Fitting an antibody Fv to a bacterial RNA polymerase sigma factor

This largely helical site mixes aromatic and aliphatic side chains with acids and arginines, so a binder has to cover greasy surface while accommodating the charges beside it. The target is a bacterial RNA polymerase sigma factor, and the binder is an antibody Fv. All structures and binding outcomes here are model predictions, not measurements.

Target sequence: MSEFATQSAQAEASEDRYSDDAIIRRCQAGDWSDYDRLVERHRRIVWAAIDAVIDNKSLIPDLVQESFIRAYRKMDTYQFKSSFSSWIFRLARNHAISYLRSKAAKLKSTSIDDDSDDSTPISQRIAGGSEPAEEYERMDMRRSLDQILAQLPEHYRAVLNLYYIQEHSYEEIAQIQDIPLNTVRTHLRRARQKLMELTGQGGWQ

Starting Fv: VH: EVQLVESGGGLVQPGGSLRLSCAASGLNLENNAMSWVRQAPGKGLEWVSVFFVANLYYNADSVKGRFTISRDNSKNTLYLQMNSLRAEDTAVYYCARHHGGFGMDVWGQGTTVTVSS VL: DIQMTQSPSSLSASVGDRVTITCRASQSISKYLNWYQQKPGKAPKLLIYAAKNLQSGVPSRFSGSGSGTDFTLTISSLQPEDFAIYYCQEDSGGGLSTTFGPGTKVDIK

In silico complex, binder last:
């Protein structure tokens, strides 16, 4: 084996055994004892993916948990070709879209005689559930969350980081950035919209 | 060998509470997804709740908000806390180990819950 | 919400008979269907997973087939110990929940 290959193997062995890749390889081998570390590390990014799709904030905690369940069930399909953050972000977004489609389908079936059922906003926001999932796989296979965030204007990246990664309140962000509270809300809304555009989910209103 | 033993069933009035236990031997619950499945008298099987890994769980719509599945790794025991019990919750409750997906290859003997005035 | 149906709801058969039980899902579940056997007073026993794979320790007279929405459990030569209720169960790959079919009772004729 070449010295370069040996050196790379030693570097990998000296990495934190609680890195994403290390934990995931153990999970794929049947050892789930550290999966909770992946859940805690990535919870806010999963929250962001769902928050971009779901308006009713009381639903988000359940959809976040469900996304990590889906990741658990699909862990054997993770191929290390993109960061886990990018992979689970896409999975969570697709789960949120599927949730909206299921809800829209139930509303449609219960209001067959009612022409007031306008599922157009939901349909336009969803943009075809199976098609977005396939499109995401083709377009974003190699992207990572870090690469996506780097494409954002700095003030959008900063407010997403302060809110979703560092878990500051709107009030704390307003103080940190020396801007009004309503400006924080506006910046977060715009930053989420731009993030969705970069992940191949354009048109999310 | 691999065994699952349920306990904690009994007679309870509507609106009451019970806590079911499922003690495992020969397997480590921490690395196994587990379910509760119930069967009303003379009826078929109904899936109730699943506990995956990392404290992740999911409940059937019929029990959501009333039942809470949990696990104590130190005792290698799965629990089902049942609140606001209704007559339709009357059933034999089984715990079961998942073998990939929702295929359940190890089952306990069941514990009987009767909800009656 | 995936609804599962089974046909027939019950049947009578003699030892040695070939028995076929069908299960239908309300939407495609690919190959993700399991079959169980349950005898009176006993817990269910997994027979078949992923439509066609025989669980360890299950006799080879049991077989499963199908994909999508229509699935079949076949017992090639019924034995005395096979008189039971048979349940199908959807496991729609990556889903959060599962649904059992209503069951098919196989009685002695």
């Amino acid at each position: 084996m070449s010295e370069f290959a040996t050196q790379s193997a030693q570097a990998e062995a000296s990495e934190d055994r609680y890195s994403d890749d290390a934990i995931i390889r153990r999970c794929q081998a049947g050892d789930w004892s550290d999966y909770d570390r992946l859940v805690e590390r990535h919870r806010r990014i999963v929250w962001a993916a769902i928050d971009a799709v779901i308006d009713n904030k009381s639903l988000i905690p359940d959809l976040v948990q469900e996304s990590f369940i889906r990741a658990y069930r699909k862990m054997d399909t993770y191929q290390f070709k993109s960061s886990f953050s990018s992979w689970i972000f896409r999975l969570a977004r697709n789960h949120a879209i599927s949730y909206l489609r299921s809800k829209a389908a139930k509303l449609k079936s219960t209001s067959i005689d009612d022409d007031s059922d306008d599922s157009t906003p939901i349909s336009q926001r969803i943009a075809g559930g199976s098609e977005p999932a396939e499109e995401y796989e083709r377009m974003d296979m190699r992207r990572s969350l870090d690469q996506i965030l780097a494409q954002l204007p700095e003030h959008y990246r900063a407010v997403l980081n302060l809110y979703y990664i560092q878990e500051h309140s709107y009030e704390e962000i307003a103080q940190i950035q020396d801007i009004p509270l309503n400006t924080v809300r506006t910046h977060l809304r715009r930053a989420r919209q731009k993030l969705m555009e970069l992940t191949g989910q354009g048109g999310w209103q | 060998e691999v065994q699952l033993v349920e306990s904690g069933g009994g007679l309870v009035q509507p609106g009451g509470s019970l806590r079911l236990s499922c003690a495992a031997s020969g397997l480590n619950l921490e690395n196994n997804a587990m379910s509760w499945v119930r069967q009303a008298p003379g009826k078929g099987l109904e899936w109730v709740s699943v506990f995956f890994v990392a404290n992740l769980y999911y409940n059937a719509d019929s029990v959501k908000g009333r039942f809470t599945i949990s696990r104590d790794n130190s005792k290698n025991t799965l629990y089902l806390q049942m609140n606001s019990l209704r007559a339709e919750d009357t059933a034999v409750y089984y715990c079961a180990r998942h073998h990939g997906g929702f295929g359940m290859d190890v089952w306990g003997q069941g514990t009987t819950v009767t909800v009656s005035s | 919400d995936i609804q599962m149906t089974q046909s027939p709801s019950s049947l009578s058969a003699s030892v040695g008979d070939r028995v076929t039980i069908t299960c239908r899902a309300s939407q495609s579940i690919s190959k993700y269907l399991n079959w169980y056997q349950q005898k009176p007073g006993k817990a269910p026993k997994l027979l078949i997973y992923a439509a066609k794979n025989l669980q360890s320790g299950v006799p080879s007279r049991f077989s499963g087939s199908g994909s999508g929405t229509d699935f079949t459990l076949t017992i090639s030569s019924l034995q005395p110990e096979d008189f039971a209720i048979y349940y199908c169960q959807e496991d729609s790959g990556g889903g959060l929940s599962t649904t059992f079919g209503p069951g098919t009772k196989v009685d002695i004729k």

Numbering runs sequentially along each chain. Each design is compared with the parent, meaning the best design so far.

The first design combines heavy Phe52Tyr and light Gly93Pro. Phe52, in CDR-H2, lies against target Ile69 and Tyr72, while Gly93, in CDR-L3, grazes target Arg73. Upon these edits, the complex is predicted to form about as readily, so the parent stays. Tyr52 keeps both partners. Pro93 meets Arg73, and light Asp91 and Ser92 gain backbone hydrogen bonds to it, but heavy Phe102 lets go of it. These changes may cancel.

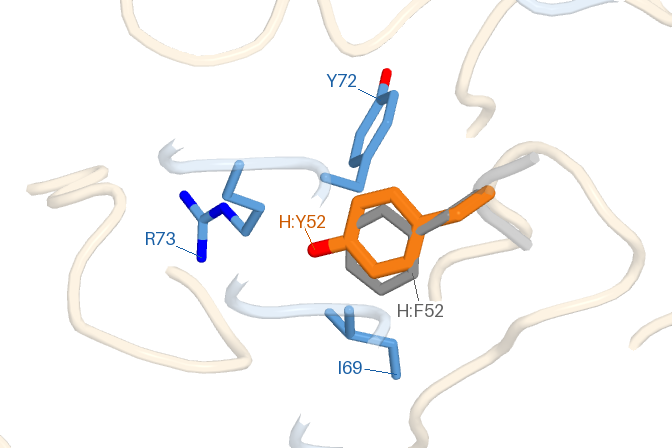
Heavy Phe52Tyr by target Ile69, Tyr72 and Arg73, with the old side chain gray, the new one orange and target residues blue. Throughout, dashed lines are the polar contacts of just the one model drawn; the text follows the consensus of the predictions, so the two can differ.

Next come heavy Val53Pro and Leu56Ser, both in CDR-H2. Val53 touches target Trp32, Tyr35 and Tyr72, and Leu56 nestles among target Tyr35, Gln65, Phe68 and Ile69. When these edits are applied, binding should weaken sharply. No reliable pose emerges. A small polar serine probably cannot fill leucine's hydrophobic niche, though proline could also contribute.

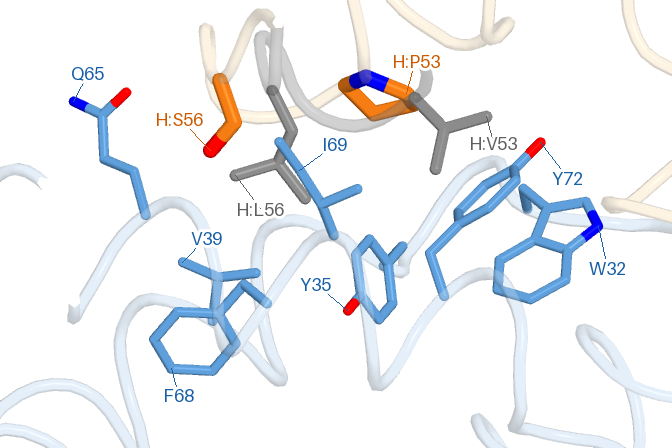
Heavy Val53Pro and Leu56Ser near target Trp32, Tyr35, Phe68, Ile69 and Tyr72.

Another design pairs heavy Asn31Thr with heavy Tyr57Arg. Asn31, in CDR-H1, hydrogen bonds to the target Trp32 backbone. Tyr57 rests on target Gln65 and bonds to it through its own backbone. This variant is predicted to be a much weaker binder than the parent, and its placement is uncertain. Threonine may lack the reach for asparagine's bond, or arginine may unsettle CDR-H2.

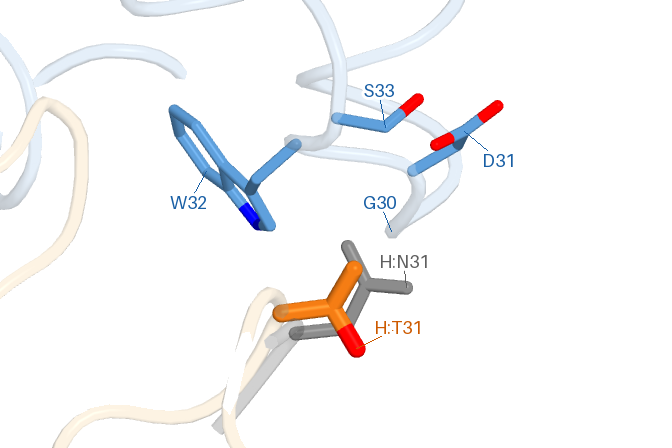
Heavy Asn31Thr, overlaid on the parent's pose, beside target Gly30 through Ser33.

Heavy Phe52Tyr, at the ring touching target Ile69 and Tyr72, now accompanies light Leu96Ser. Leu96 spans target Glu66, Ile69 and Arg70. With this pair, predicted binding gets worse. Tyr52 holds its contacts, but Ser96 reaches only Glu66. Light Asp91 gains a backbone bond to target Arg73 as light Gly95 loses one, and heavy Leu56 and Tyr57 each shed some packing. Uncovering Ile69 on the light side is a likely cost.

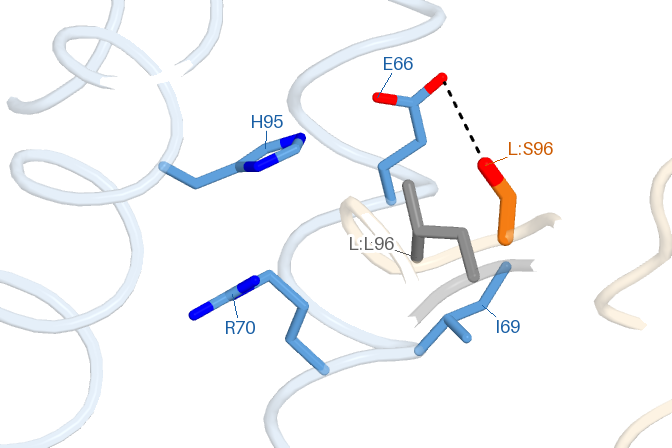
Light Leu96Ser with target Glu66, Ile69, Arg70 and His95.

Then come heavy Phe52Trp, again over target Ile69 and Tyr72, and heavy Gly101Arg, where the CDR-H3 glycine just brushes target Arg73. Placed in the parent, they shift predicted binding very unfavorably, and the model finds no convincing arrangement. The indole may be too bulky, or the new arginine may repel Arg73.

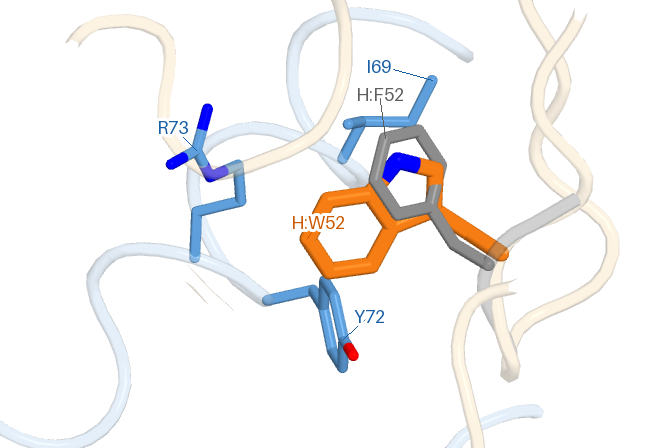
Heavy Phe52Trp, superimposed on the parent's pose, near target Ile69, Tyr72 and Arg73.

Heavy Leu56Asn alters the residue among target Tyr35, Gln65, Phe68 and Ile69, while light Gly93Ser alters the glycine skimming target Arg73. Together they strongly disfavor binding in the model, leaving no dependable pose. Asparagine is close to leucine in size, so its polarity may be the trouble, although the serine's share is unknown.

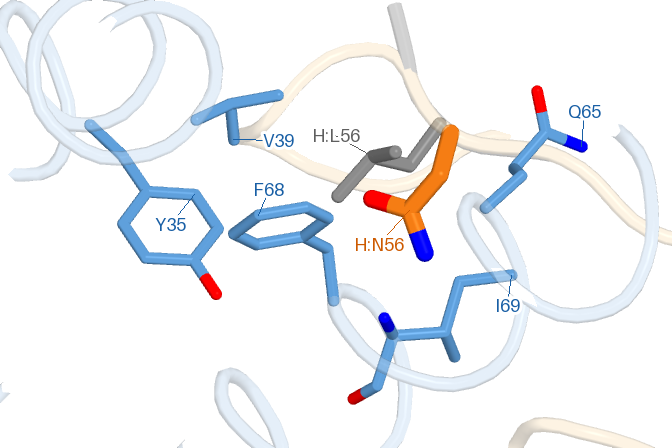
Heavy Leu56Asn, laid onto the parent's pose, among target Tyr35, Val39, Gln65, Phe68 and Ile69.

The next design joins heavy Glu30Arg to heavy Phe52Tyr. Glu30 has only a glancing contact with target Ser33, and Phe52 covers target Ile69 and Tyr72. The complex is expected to form about as readily as before, and neither edit is kept. Arg30 bonds to the Ser33 backbone and Tyr52 packs as usual, but heavy Phe102 leaves target Arg73 and light Leu96 leaves target Arg70. Those losses may offset the new bond.

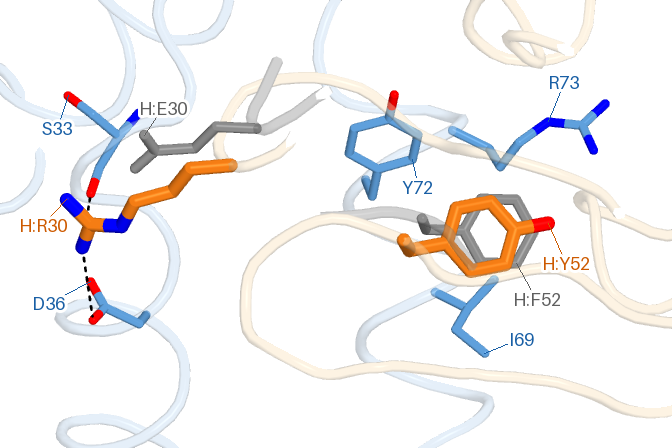
Heavy Glu30Arg and Phe52Tyr with target Ser33, Asp36, Ile69, Tyr72 and Arg73.

Heavy Leu56Asp comes with light Gly93Ser, changing the leucine against target Tyr35, Gln65, Phe68 and Ile69 and the glycine beside target Arg73. Once they are applied, binding should weaken greatly. The Fv has no well-defined position. Stripping water from a carboxylate in a greasy niche is probably costly, but the serine is again a possible contributor.

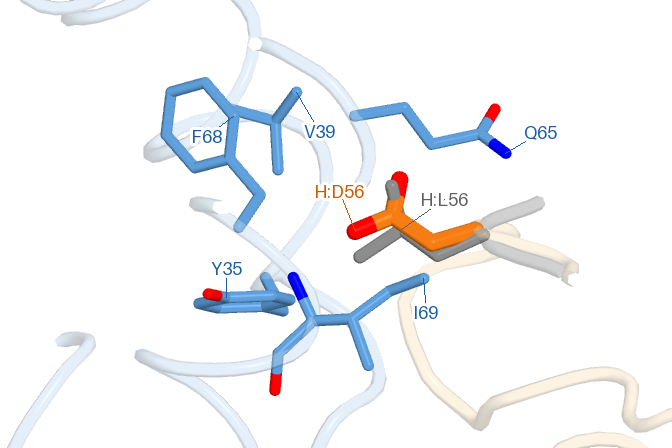
Heavy Leu56Asp, overlaid on the parent's pose, near target Tyr35, Phe68 and Ile69.

Heavy Val53Pro is now paired with light Ser92Tyr. Val53 contacts target Trp32, Tyr35 and Tyr72, whereas Ser92 has no consistent partner. This variant is a stronger predicted binder and becomes the parent, with both edits carried forward. Pro53 keeps Trp32 and Tyr72 but releases Tyr35, and Tyr92 grazes target Arg73, which heavy Phe102 leaves. Heavy Asn31 adds a bond to the target Ser33 backbone, and heavy Ala33 meets Tyr72. Proline may stiffen the loop against the aromatic rings, though neither edit can be credited alone. Its presence here also points to Leu56Ser as the earlier problem.

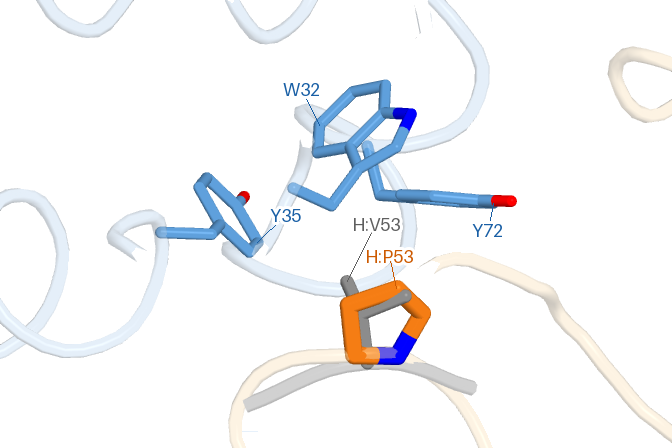
Heavy Val53Pro against target Trp32, Tyr35 and Tyr72.

On this parent, heavy Asn31Ser replaces the side chain bonding to the backbone of target Trp32 and Ser33, and light Leu96Pro replaces the one on target Glu66 and Ile69. Here, modelled binding gets worse. Ser31 only brushes its former partners, and Pro96 retains just Ile69. Both side chains plausibly fall short of their predecessors' reach.

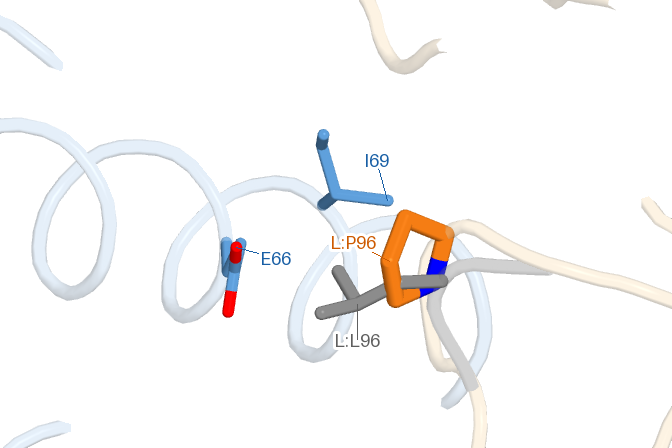
Light Leu96Pro near target Glu66 and Ile69, with the parent laid onto the new pose.

Heavy Glu30Ala and Asn31Asp change two neighbors, one lightly touching target Ser33 and the other bonded to the backbone of target Trp32 and Ser33. In the parent, they move predicted binding in a strongly unfavorable direction. Ala30 has no lasting contact. Heavy Asp31 keeps both hydrogen bonds but sits close to the target's own Asp31, so charge repulsion is the likeliest explanation.

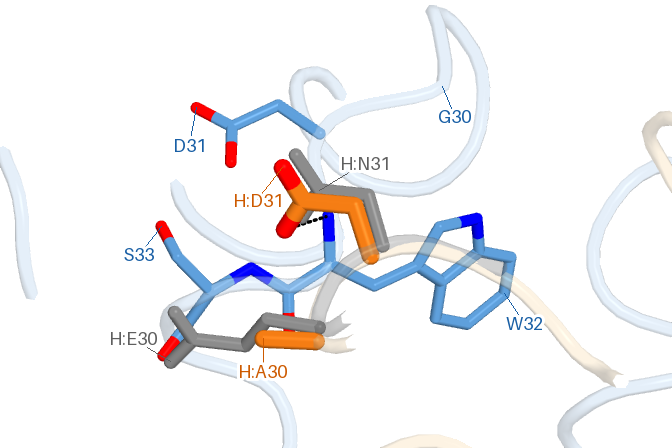
Heavy Glu30Ala and Asn31Asp beside target Gly30, Asp31, Trp32 and Ser33.

Next are heavy Ala33Pro and Leu56Ile. Ala33 sits on target Tyr72, and Leu56 on target Gln65, Phe68 and Ile69. These edits are computed to disfavor binding heavily, and no trustworthy pose results. Isoleucine is just as hydrophobic but branches nearer the backbone, which may spoil the fit. Proline could equally distort CDR-H1.

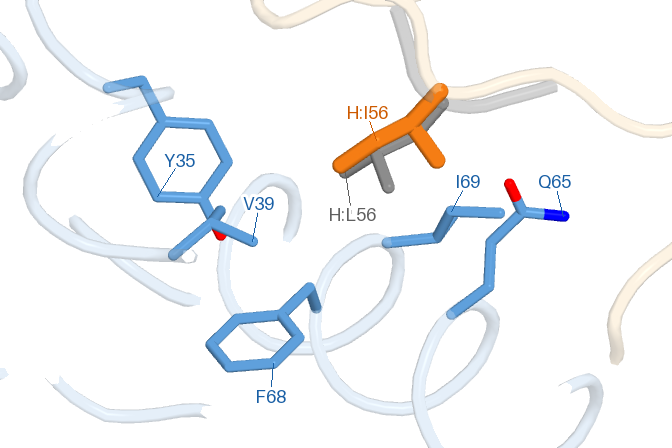
Heavy Leu56Ile, superimposed on the parent's pose, among target Tyr35, Val39, Gln65, Phe68 and Ile69.

Heavy Pro53Met and Leu56Gln replace the proline on target Trp32 and Tyr72 and the leucine on target Gln65, Phe68 and Ile69. Upon these edits, the complex is predicted to form far less readily. The model cannot settle on a placement. Methionine may loosen the loop, while glutamine brings a polar amide to a largely nonpolar surface.

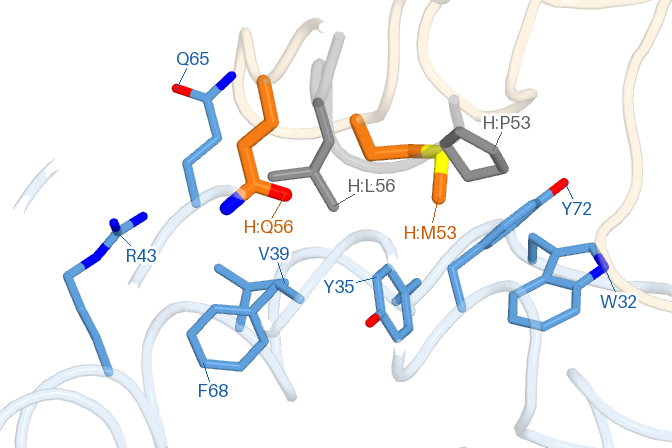
Heavy Pro53Met and Leu56Gln near target Trp32, Tyr35, Gln65, Phe68 and Tyr72.

Heavy Phe52Tyr is then combined with light Thr98Phe. Phe52 still lies on target Ile69 and Tyr72, and Thr98, in CDR-L3, makes no regular target contact. With both applied, binding should strengthen, and this design becomes the parent. Tyr52 keeps the same partners, Phe98 just reaches target Arg73, and light Gly94 loses its backbone bond to target Arg70. These contacts do not explain the gain. Since no earlier design with Tyr52 improves, Phe98 may be helping to support the loop, but that is untested.

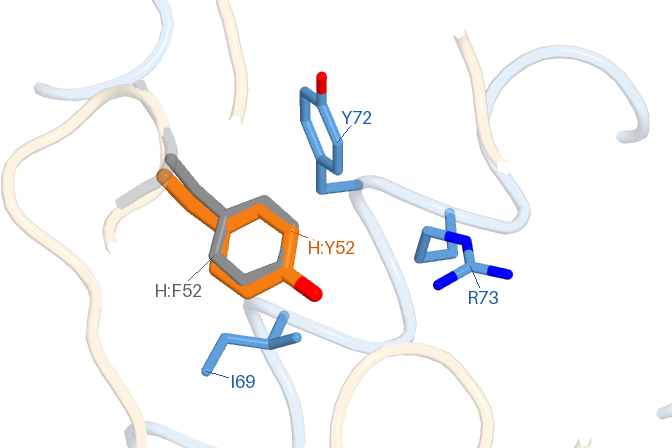
Heavy Phe52Tyr next to target Ile69, Tyr72 and Arg73.

Heavy Pro53Val restores valine where proline touches target Trp32 and Tyr72, and heavy Leu56Phe replaces the leucine against target Tyr35, Gln65, Phe68 and Ile69. This variant is predicted to be a far weaker binder, so the parent stays. Val53 regains Tyr35, while Phe56 trades Tyr35 for target Val39. Heavy Tyr57 and Tyr58 lose their packing on target Gln65 and Glu66. The larger ring may pry that stretch away, and losing proline may add to the cost.

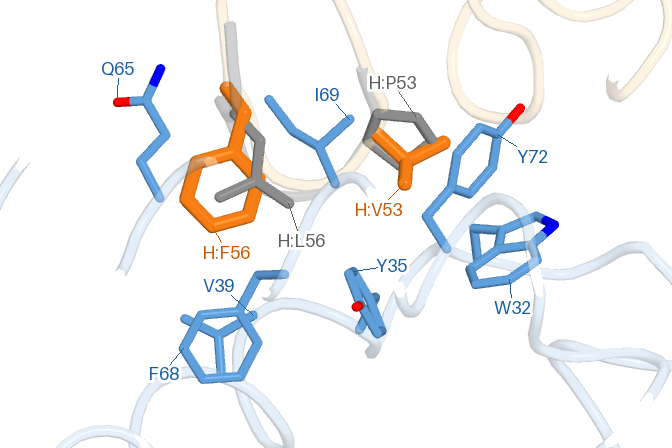
Heavy Pro53Val and Leu56Phe with target Trp32, Tyr35, Val39, Gln65, Phe68, Ile69 and Tyr72.

The best design overall carries heavy Phe52Tyr and Val53Pro with light Ser92Tyr and Thr98Phe. It is predicted to bind far better than the starting Fv, with a confidently modelled interface.

Final Fv: VH: EVQLVESGGGLVQPGGSLRLSCAASGLNLENNAMSWVRQAPGKGLEWVSVFYPANLYYNADSVKGRFTISRDNSKNTLYLQMNSLRAEDTAVYYCARHHGGFGMDVWGQGTTVTVSS VL: DIQMTQSPSSLSASVGDRVTITCRASQSISKYLNWYQQKPGKAPKLLIYAAKNLQSGVPSRFSGSGSGTDFTLTISSLQPEDFAIYYCQEDYGGGLSFTFGPGTKVDIK

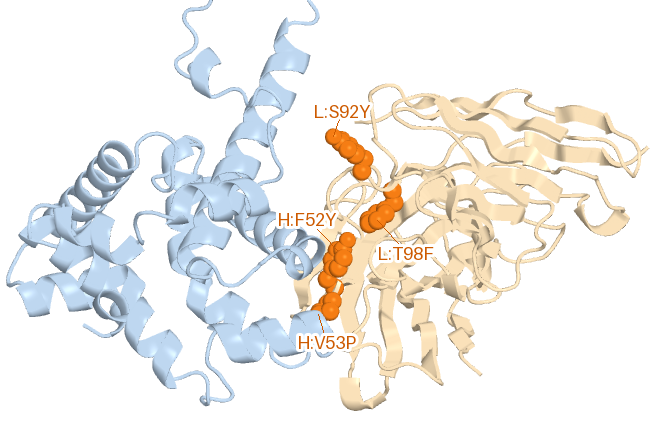
The final complex, with the target pale blue, the binder pale orange and side chains that differ from the start as orange spheres.

For this target, the predictions favor a close hydrophobic fit from CDR-H2. That means leucine at heavy 56 against target Tyr35, Gln65, Phe68 and Ile69, phenylalanine or tyrosine at heavy 52 over target Ile69 and Tyr72, and a compact proline at heavy 53 against target Trp32 and Tyr72. Every design replacing Leu56 fares far worse, though each carries another edit.

Around that core, the predictions favor neutral asparagine at heavy 31 for the target Trp32 backbone, small alanine at heavy 33, and tyrosines at heavy 57 and 58 on target Gln65 and Glu66. The light chain supplies Leu96 across target Glu66 and Ile69, and Asp91 as a salt bridge to target Arg73. Aromatics at light 92 and 98 accompany both gains despite little direct contact. The models argue against polar or reshaped side chains at heavy 56, an acid at heavy 31 and shorter residues at light 96. More tentatively, they discourage tryptophan at heavy 52 and arginine at heavy 101, near target Arg73.